The target was the ribosomal processing cysteine protease Prp from Clostridia, possibly a single domain of it: MTRITLFRSRSHAIGFEAEGHTGYAEEGSDIVCAAISALTQGAVIGLKEVIGLEIALDISDGYMYCMLPKKISAAQQHDAELILNTMAASIASLAETNGDYIKLTDREV

The starting binder was a nanobody (VHH): QVQLQESGGGLVQAGGSLRLSCAASGNTEILGLLGWYRQAPGKEREFVAAIFRRGSAKYADSVKGRFTISRDNAKNTVYLQMNSLKPEDTAVYYCASYNNDYWGQGTQVTVSS

Here is the predicted structure of the unmutated complex.
């Protein structure tokens, strides 16, 4: 089971945490794990490399934590939210057909 | 909502040690990165150390080798062990979340020469 928590402040996406293994790897295929990794890493690349934000980022095996910096422009916030919401929507789509392996939760802070 | 409460400050001689604690309560799952900041009189608040939920830590250059940050996730508590204290470490020390506007009230550390 991979758990993804999307953090929101006043309904705006501000970061996420992904943890755990899907369990799919022990059955000889990492398709679900690879998809989640691509989506979460893609979001980080968008935030860090494309927008150029100084994100708080902690990555280890089976784990990722990502949080937007406190002070960003309105334009940066718009772009960052688009990236994070796209990631979350893509994960939700995967969970519709892989619900035993993926848990997505929104958390208002 | 999250509440952060610092403790462990006090007066100590130069070369001495103190251990600060930051107890978190409320909706603590958002606290993936907690840190310590300090503010000396007439100066801006500055970063001291931070620790991620999984234990990866970052330190300001001025405290590397002297301060150690740790966390006990079961207790929702972050600690700052301060060794080899100097008068320059005198400040109010605040516990804070990285991206959220959650700050403790601060605890005074005074290092006398």
């Amino acid at each position: 089971m991979t758990r993804i928590t999307l953090f929101r402040s006043r309904s705006h996406a501000i970061g996420f945490e992904a943890e755990g293994h899907t369990g799919y790897a022990e059955e000889g295929s990492d398709i679900v794990c690879a998809a989640i990794s691509a989506l979460t890493q893609g979001a980080v690349i968008g935030l860090k490399e494309v927008i150029g934000l100084e994100i708080a980022l902690d990555i280890s095996d089976g784990y990722m934590y990502c949080m937007l910096p406190k002070k960003i422009s309105a334009a940066q916030q718009h772009d960052a939210e688009l990236i994070l919401n796209t990631m979350a929507a893509s994960i939700a789509s995967l969970a519709e057909t892989n619900g035993d392996y993926i848990k997505l939760t929104d958390r208002e802070v | 909502q999250v509440q952060l409460q610092e403790s462990g400050g006090g007066l100590v001689q130069a070369g001495g040690s103190l251990r600060l604690s930051c107890a978190a309560s409320g909706n603590t799952e958002i606290l993936g990165l907690l840190g310590w900041y300090r503010q000396a009189p007439g100066k801006e608040r500055e970063f001291v150390a931070a620790i991620f939920r999984r234990g990866s830590a970052k330190y300001a250059d001025s405290v590397k080798g002297r301060f150690t940050i740790s966390r006990d996730n079961a207790k929702n508590t972050v600690y700052l062990q301060m060794n080899s204290l100097k008068p320059e470490d005198t400040a109010v020390y605040y516990c804070a979340s990285y991206n959220n506007d959650y700050w403790g009230q601060g605890t005074q550390v005074t290092v006398s020469s």

The site lay mostly on strands of the target, with Ala56, Tyr65 and Met67 flanked by charged residues such as Glu17, Lys70 and Arg107. All structures and binding outcomes here were computer predictions, and none was measured. Numbering runs sequentially along each chain, not by an antibody scheme.

At the start, the binder's CDR1 placed Glu29 against target Arg107, Ile30 on target Phe7 and Val109, and Leu33 on target Tyr65. In CDR2, Phe52 rested on target Leu57, Asp58 and Tyr65, while Arg53 and Arg54 paired with target Glu17 and Glu19, respectively. CDR3 met the target around Met67 to Lys70 through Tyr98, Asn99 and Asp101. Each mutant was compared with its parent sequence, the best binder up to that point.

In silico, the Asp101→Gln mutant's affinity declined relative to the parent sequence. The CDR3 aspartate had formed a salt bridge with target Lys70, and the mutant could not be placed on the target with confidence. Glutamine is longer and neutral, so losing the charge pair was a plausible cause. Asp101 stayed.

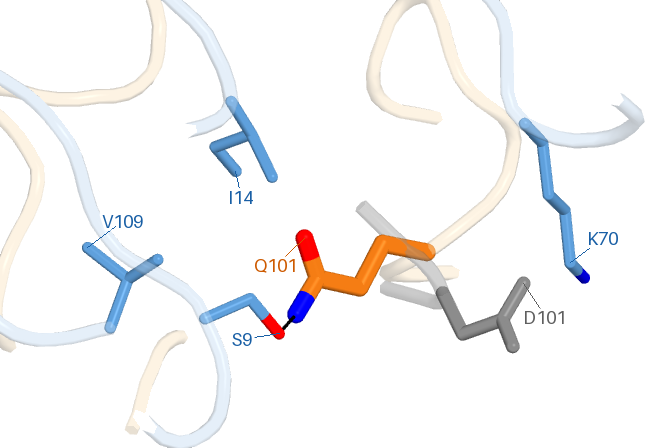
Asp101→Gln near target Ser9, Ile14, Lys70 and Val109, with the old side chain in gray, the new one in orange and target residues in blue. Only one of the repeated predictions is pictured each time, with dashes for its possible hydrogen bonds; only those that persist from model to model count as bonds in the text.

Gly32→Val, in CDR1, sharply reduced predicted binding and was dropped. The glycine had only grazed target Tyr65, and with valine there was no reliable model of the complex. Glycine takes little room and permits unusual backbone angles, either of which may have mattered here.

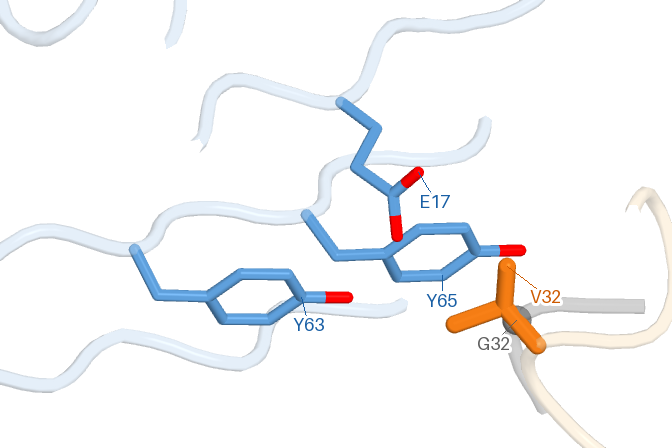
Gly32→Val beside target Glu17, Tyr63 and Tyr65.

In the presence of Tyr98→Pro + Tyr102→Phe, both in CDR3, modelled binding appeared greatly enhanced. Tyr98 had hydrogen-bonded to the backbone of target Glu54 and lain on target Ala56, Met67 and Pro69, whereas proline only brushed target Lys70. Tyr102 had made glancing contact with target Val109, and phenylalanine had no persistent partner.

The gains were in CDR1, where the backbones of Ile30 and Gly32 now hydrogen-bonded to target Tyr65 and Ile30 reached target Met67. The nanobody may have settled differently on the site, but neither substitution could be credited alone. The double mutant became the parent sequence.

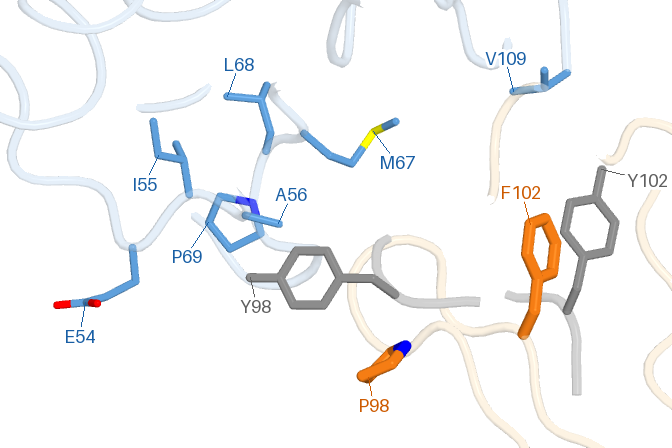
Tyr98→Pro + Tyr102→Phe with target Glu54, Ile55, Ala56, Met67, Leu68, Pro69 and Val109.

The computed affinity of the Asp101→Tyr mutant fell far below that of the parent sequence. Both side chains packed against target Lys70, but the neighbors suffered. Binder Asn99 lost its hydrogen bonds to the backbone of target Met67 and Leu68, and binder Asn100 came off that methionine. The ring may have displaced the loop, and like glutamine it offered the lysine no negative charge. Aspartate was retained.

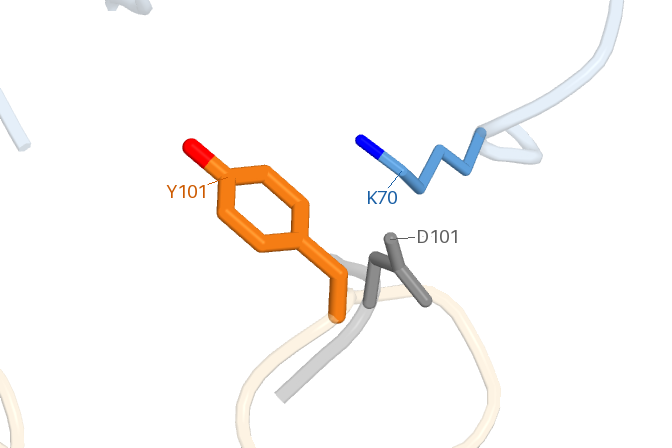
Asp101→Tyr next to target Lys70.

Gly32→Leu was predicted to weaken binding severely, and it was rejected. In this parent the glycine backbone hydrogen-bonded to target Tyr65, while the mutant had no dependable bound position. Leucine branches farther from the backbone than valine, so the difficulty was probably not peculiar to valine's shape.

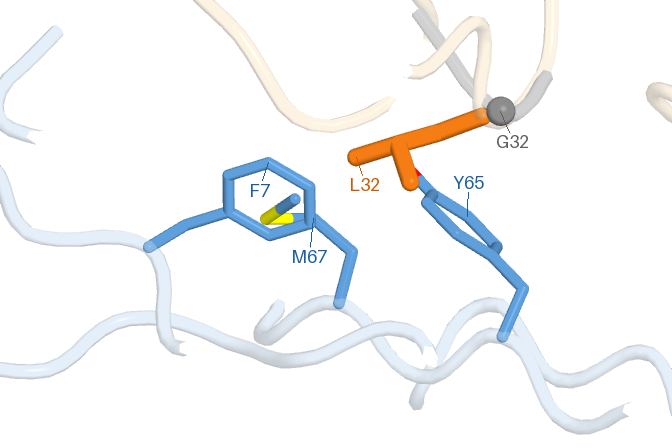
Gly32→Leu, laid onto the parent's pose, with target Phe7, Tyr65 and Met67.

With Gly32→Glu, expected binding was also much diminished. The glycine's hydrogen bond to target Tyr65 again gave way to an uncertain complex. A flexible, charged side chain fared as poorly as the aliphatic ones, which argued against hydrophobicity as the cause, and it too was discarded.

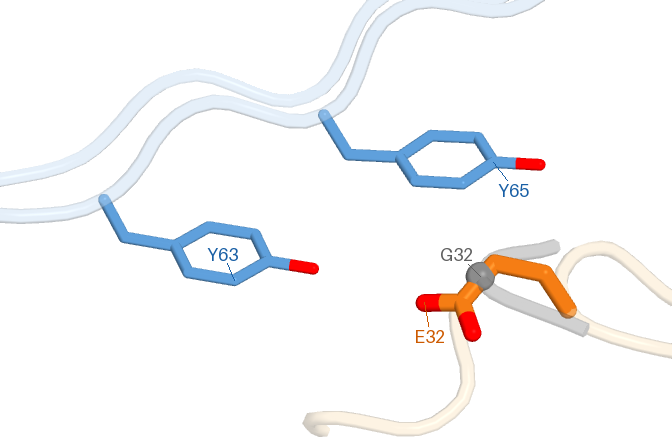
Gly32→Glu alongside target Tyr63 and Tyr65.

In silico, the Gly32→Trp mutant lost a great deal of affinity. An indole might in principle stack on target Tyr65, but no convincing arrangement emerged to replace the glycine's backbone contact. With such different side chains all disfavored, the simplest inference was that the loop needed glycine's small size or backbone freedom. Gly32 remained.

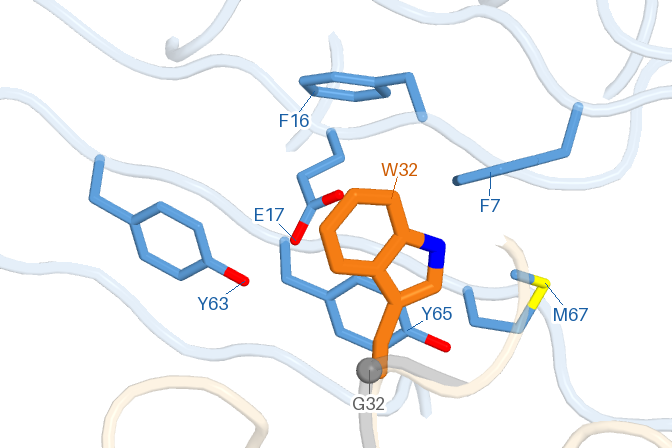
Gly32→Trp, superposed on the parent's pose, among target Phe7, Phe16, Glu17, Tyr63, Tyr65 and Met67.

In this binder, Arg53→Pro greatly reduced computed binding and was set aside. The CDR2 arginine had made a salt bridge with target Glu17, and the mutant's placement was unreliable. Proline both removes the charge and restricts the backbone, and this mutant could not separate the two effects.

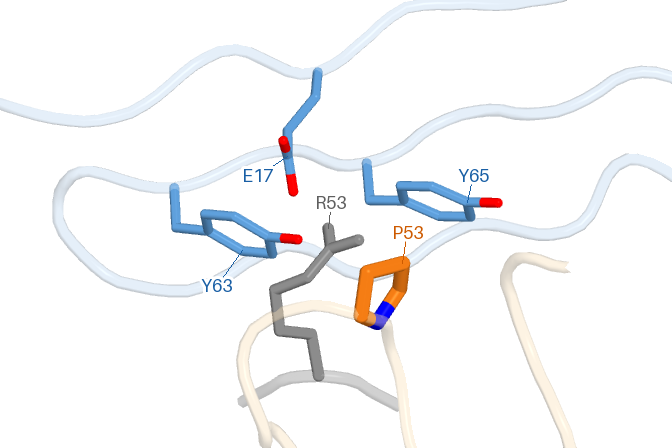
Arg53→Pro near target Glu17, Tyr63 and Tyr65.

With Asn100→Pro in CDR3, modelled binding appeared enhanced. Asparagine had packed on target Met67, and proline kept that contact while adding target Val109. Binder Asn99 gained packing on target Met67 and Lys70. In CDR1, Ile30 traded target Met67 for target Arg107, and the backbone hydrogen bonds from Ile30 and Gly32 to target Tyr65 disappeared, so these were apparently dispensable.

A small nonpolar ring suits a methionine and valine surface, and it may also have steadied CDR3. This mutant became the parent sequence.

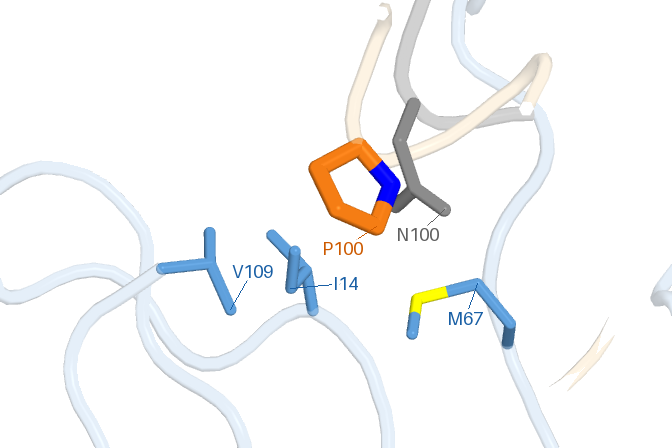
Asn100→Pro with target Ile14, Met67 and Val109.

The Pro98→Gln mutant's predicted affinity was on par with that of the parent sequence. Either residue made only marginal contact with target Lys70, which suggested that proline's rigidity at this position was contributing little. The parent was kept.

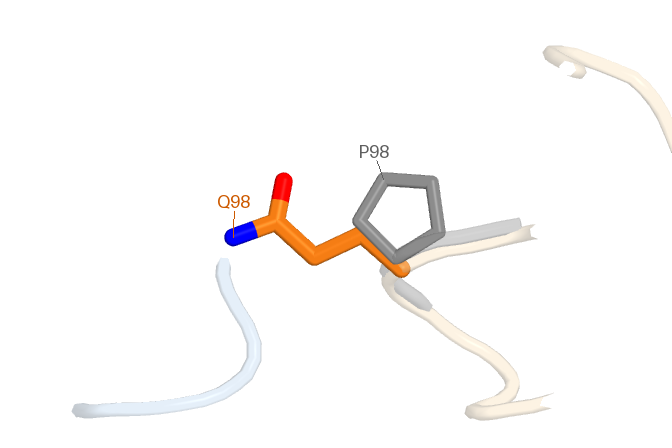
Pro98→Gln, with no target residue close enough to be drawn.

Pro98→Tyr, a return to the starting residue, boosted computed binding. Where proline had merely skimmed target Lys70, tyrosine regained its hydrogen bond to the backbone of target Glu54 and spread over target Ala56, Met67, Leu68 and Pro69. Binder Asp101 recovered its salt bridge with target Lys70, although binder Ile30 left target Arg107.

Tyrosine can cover a nonpolar patch with its ring while its hydroxyl reaches the backbone at the edge, which neither proline nor glutamine had done. The result also cautioned against attributing the earlier double mutant's gain to Pro98. The new parent sequence carried Tyr98, Pro100 and Phe102.

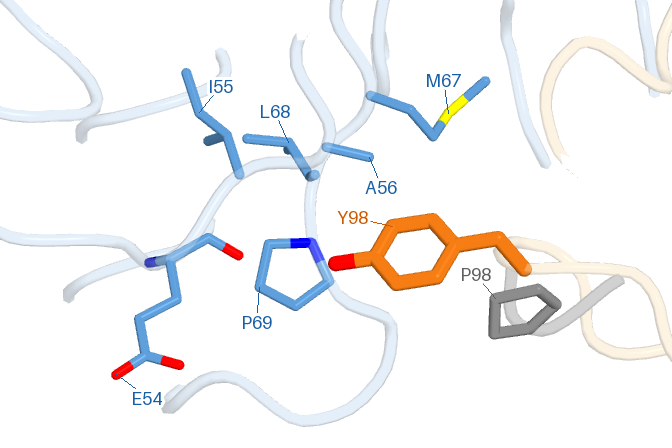
Pro98→Tyr with target Glu54, Ile55, Ala56, Met67, Leu68 and Pro69.

In the presence of Arg54→Gly + Asn99→Ser, predicted binding was greatly diminished. Arg54 in CDR2 had lain against target Tyr63, whereas glycine made only faint contact with it and with target Asp58 and Ser60. Serine at 99 kept the asparagine's contact with target Met67, but lost its packing on target Lys70 and its hydrogen bond to the backbone of target Leu68, perhaps being too short.

Binder Tyr98 also slipped off target Leu68 and Pro69, and binder Phe52 off target Ala56. New contacts from binder Leu33, Arg53 and Ser56, to target Tyr65, Tyr63 and Asp58 respectively, evidently did not compensate. The loss could not be assigned to either substitution, and neither was kept.

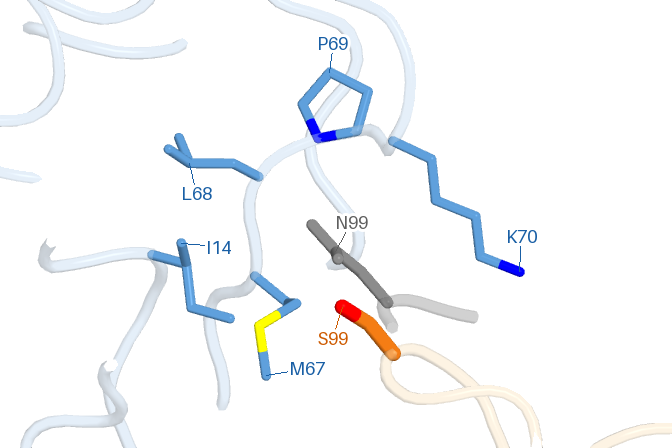
The Asn99→Ser substitution with target Ile14, Met67, Leu68, Pro69 and Lys70.

In silico, the Arg53→Phe mutant's affinity declined relative to the parent sequence. Arginine had both packed and paired with target Glu17, while phenylalanine found no lasting contact. Proline and phenylalanine each removed the positive charge, which pointed to the salt bridge as useful, and the larger loss with proline may have reflected added backbone strain. Arg53 stayed.

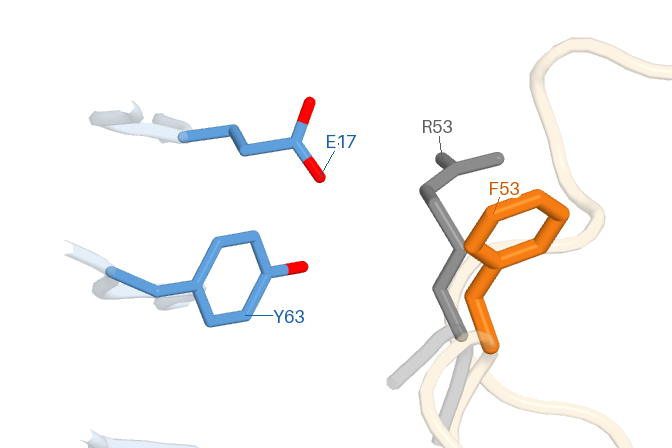
Arg53→Phe beside target Glu17 and Tyr63.

Phe52→Leu cut predicted binding steeply and was rejected. The CDR2 phenylalanine had covered target Ala56, Leu57, Asp58 and Tyr65, and the leucine mutant could not be positioned reliably. Leucine is also hydrophobic, so the broad, flat face of the ring probably mattered on this stretch of strand.

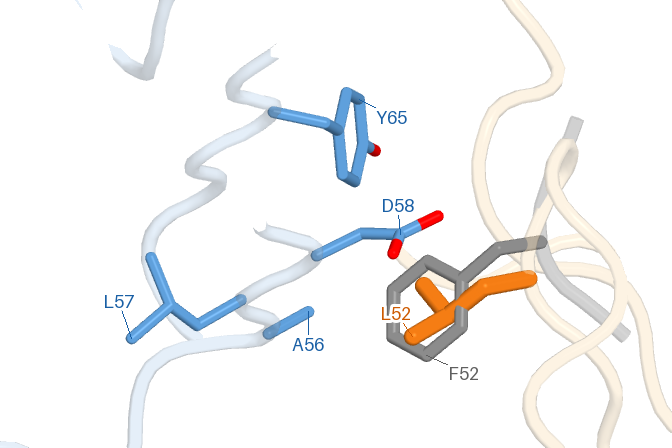
Phe52→Leu with target Ala56, Leu57, Asp58 and Tyr65.

With Ile30→Val in CDR1, modelled binding appeared essentially unaffected. Isoleucine had rested on target Val109, and valine touched both that residue and target Phe7. Either branched, nonpolar side chain seemed adequate for this patch, and the parent sequence kept isoleucine.

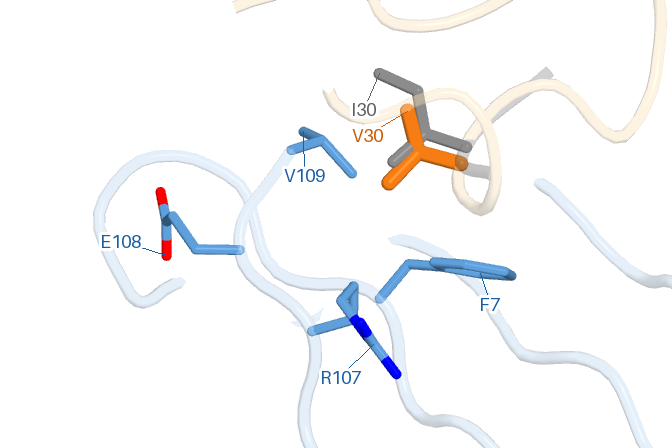
Ile30→Val near target Phe7, Arg107, Glu108 and Val109.

The computed affinity of the Phe52→Ser + Tyr98→Arg mutant dropped far below the parent's, and no trustworthy complex was obtained. The pair removed both rings that met at target Ala56, Phe52 on the Tyr65 side and Tyr98 on the Met67 side. Small or charged side chains would be poor cover for that largely nonpolar surface. The leucine result suggested that losing Phe52 might have sufficed, but the contributions were not separated. Both aromatics were retained.

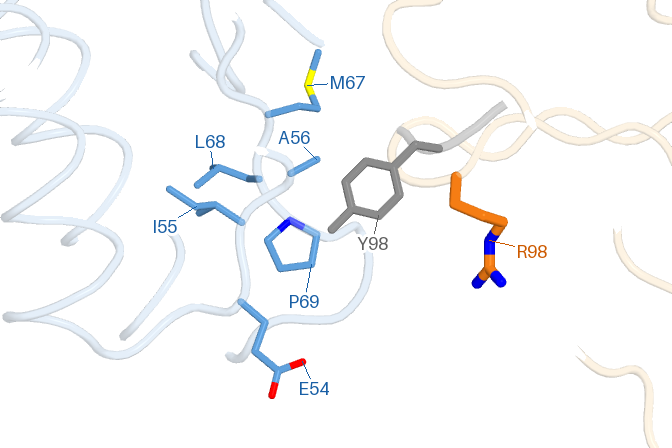
The Tyr98→Arg substitution, laid onto the parent's pose, with target Glu54, Ile55, Ala56, Met67, Leu68 and Pro69.

In this binder, Asn99→Tyr greatly reduced expected binding. Tyrosine still packed on target Met67 and Lys70 and even reached target Ile14, but the hydrogen bond to the backbone of target Leu68 was gone. Neighboring binder Tyr98 also lost target Leu68 and Pro69. The serine-containing double mutant had shown these same losses, so the asparagine's hydrogen bond may have held this part of CDR3 in register. Asn99 was kept.

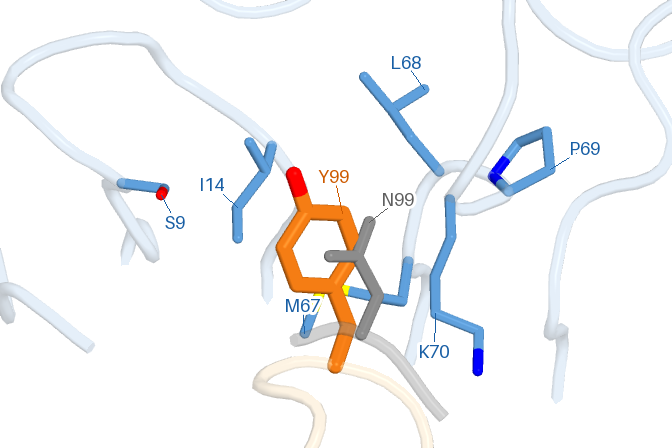
Asn99→Tyr among target Ser9, Ile14, Met67, Leu68, Pro69 and Lys70.

In the presence of Arg53→Leu + Pro100→Phe, binding appeared much weaker in the prediction. Arg53 had paired with target Glu17 and Pro100 had sat on target Val109, but the mutant's bound geometry was too uncertain to interpret. The result agreed with the other losses of Arg53, without showing what phenylalanine at 100 would do alone. The parent sequence stood.

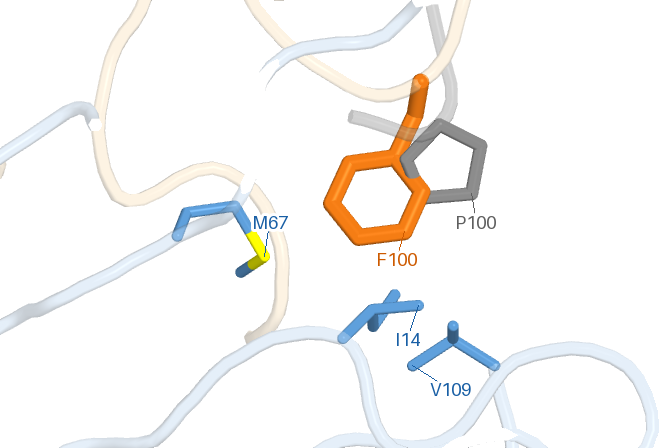
The Pro100→Phe substitution near target Ile14, Met67 and Val109.

The Leu33→Tyr + Pro100→Asp mutant's predicted affinity declined relative to the parent sequence. In CDR1, tyrosine packed properly on target Ala56 and Tyr65, which leucine had only grazed. Binder Ile30 gained a backbone hydrogen bond to target Tyr65 and contact with target Met67, and binder Tyr98 reached target Ile55.

Against that, aspartate gave up the proline's contact with target Val109 and scarcely met target Lys70, which binder Asn99 no longer packed against. A charge in place of the nonpolar ring may have outweighed the gains, but neither substitution was tested alone, and neither was adopted.

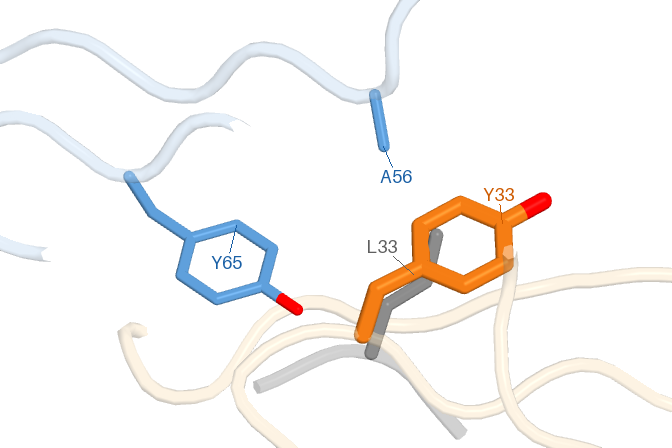
The Leu33→Tyr substitution with target Ala56 and Tyr65.

The best design overall differed from the start only by Asn100→Pro + Tyr102→Phe. It had a confidently modelled interface and was predicted to bind far better than the starting nanobody, although the contacts did not explain what Phe102 contributed.

Its sequence was: QVQLQESGGGLVQAGGSLRLSCAASGNTEILGLLGWYRQAPGKEREFVAAIFRRGSAKYADSVKGRFTISRDNAKNTVYLQMNSLKPEDTAVYYCASYNPDFWGQGTQVTVSS

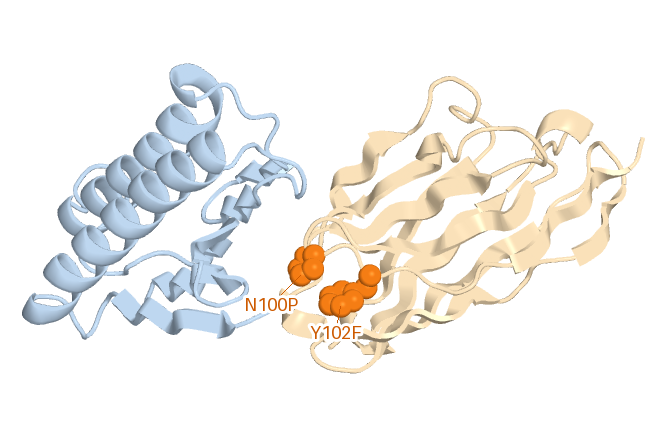
The whole final complex, with the target in pale blue, the binder in pale orange and the side chains that differ from the start as orange spheres.

The predictions favored a binder that covered the nonpolar middle of this site with aromatic rings: Phe52 over target Ala56 to Asp58 and Tyr65, and Tyr98 over target Ala56 and Met67 to Pro69, with a hydrogen bond to the target's Glu54 backbone. Beside these, they favored Asn99 to bond to the backbone of target Leu68, a compact Pro100 on target Val109, and glycine at binder position 32. Around the rim they favored complementary charges, with binder Arg53 facing target Glu17 and binder Asp101 facing target Lys70. Binder Glu29 paired with target Arg107 and binder Arg54 lay on target Tyr63, though neither was tested alone, and position 30 accepted isoleucine or valine.

What the predictions disfavored was any side chain tried at binder position 32, a smaller residue at 52, loss of the charge at 53 or 101, and a bulky ring at 99 or 101. Extra contacts elsewhere did not make up for disturbing CDR3 along the target's Met67 to Lys70 segment.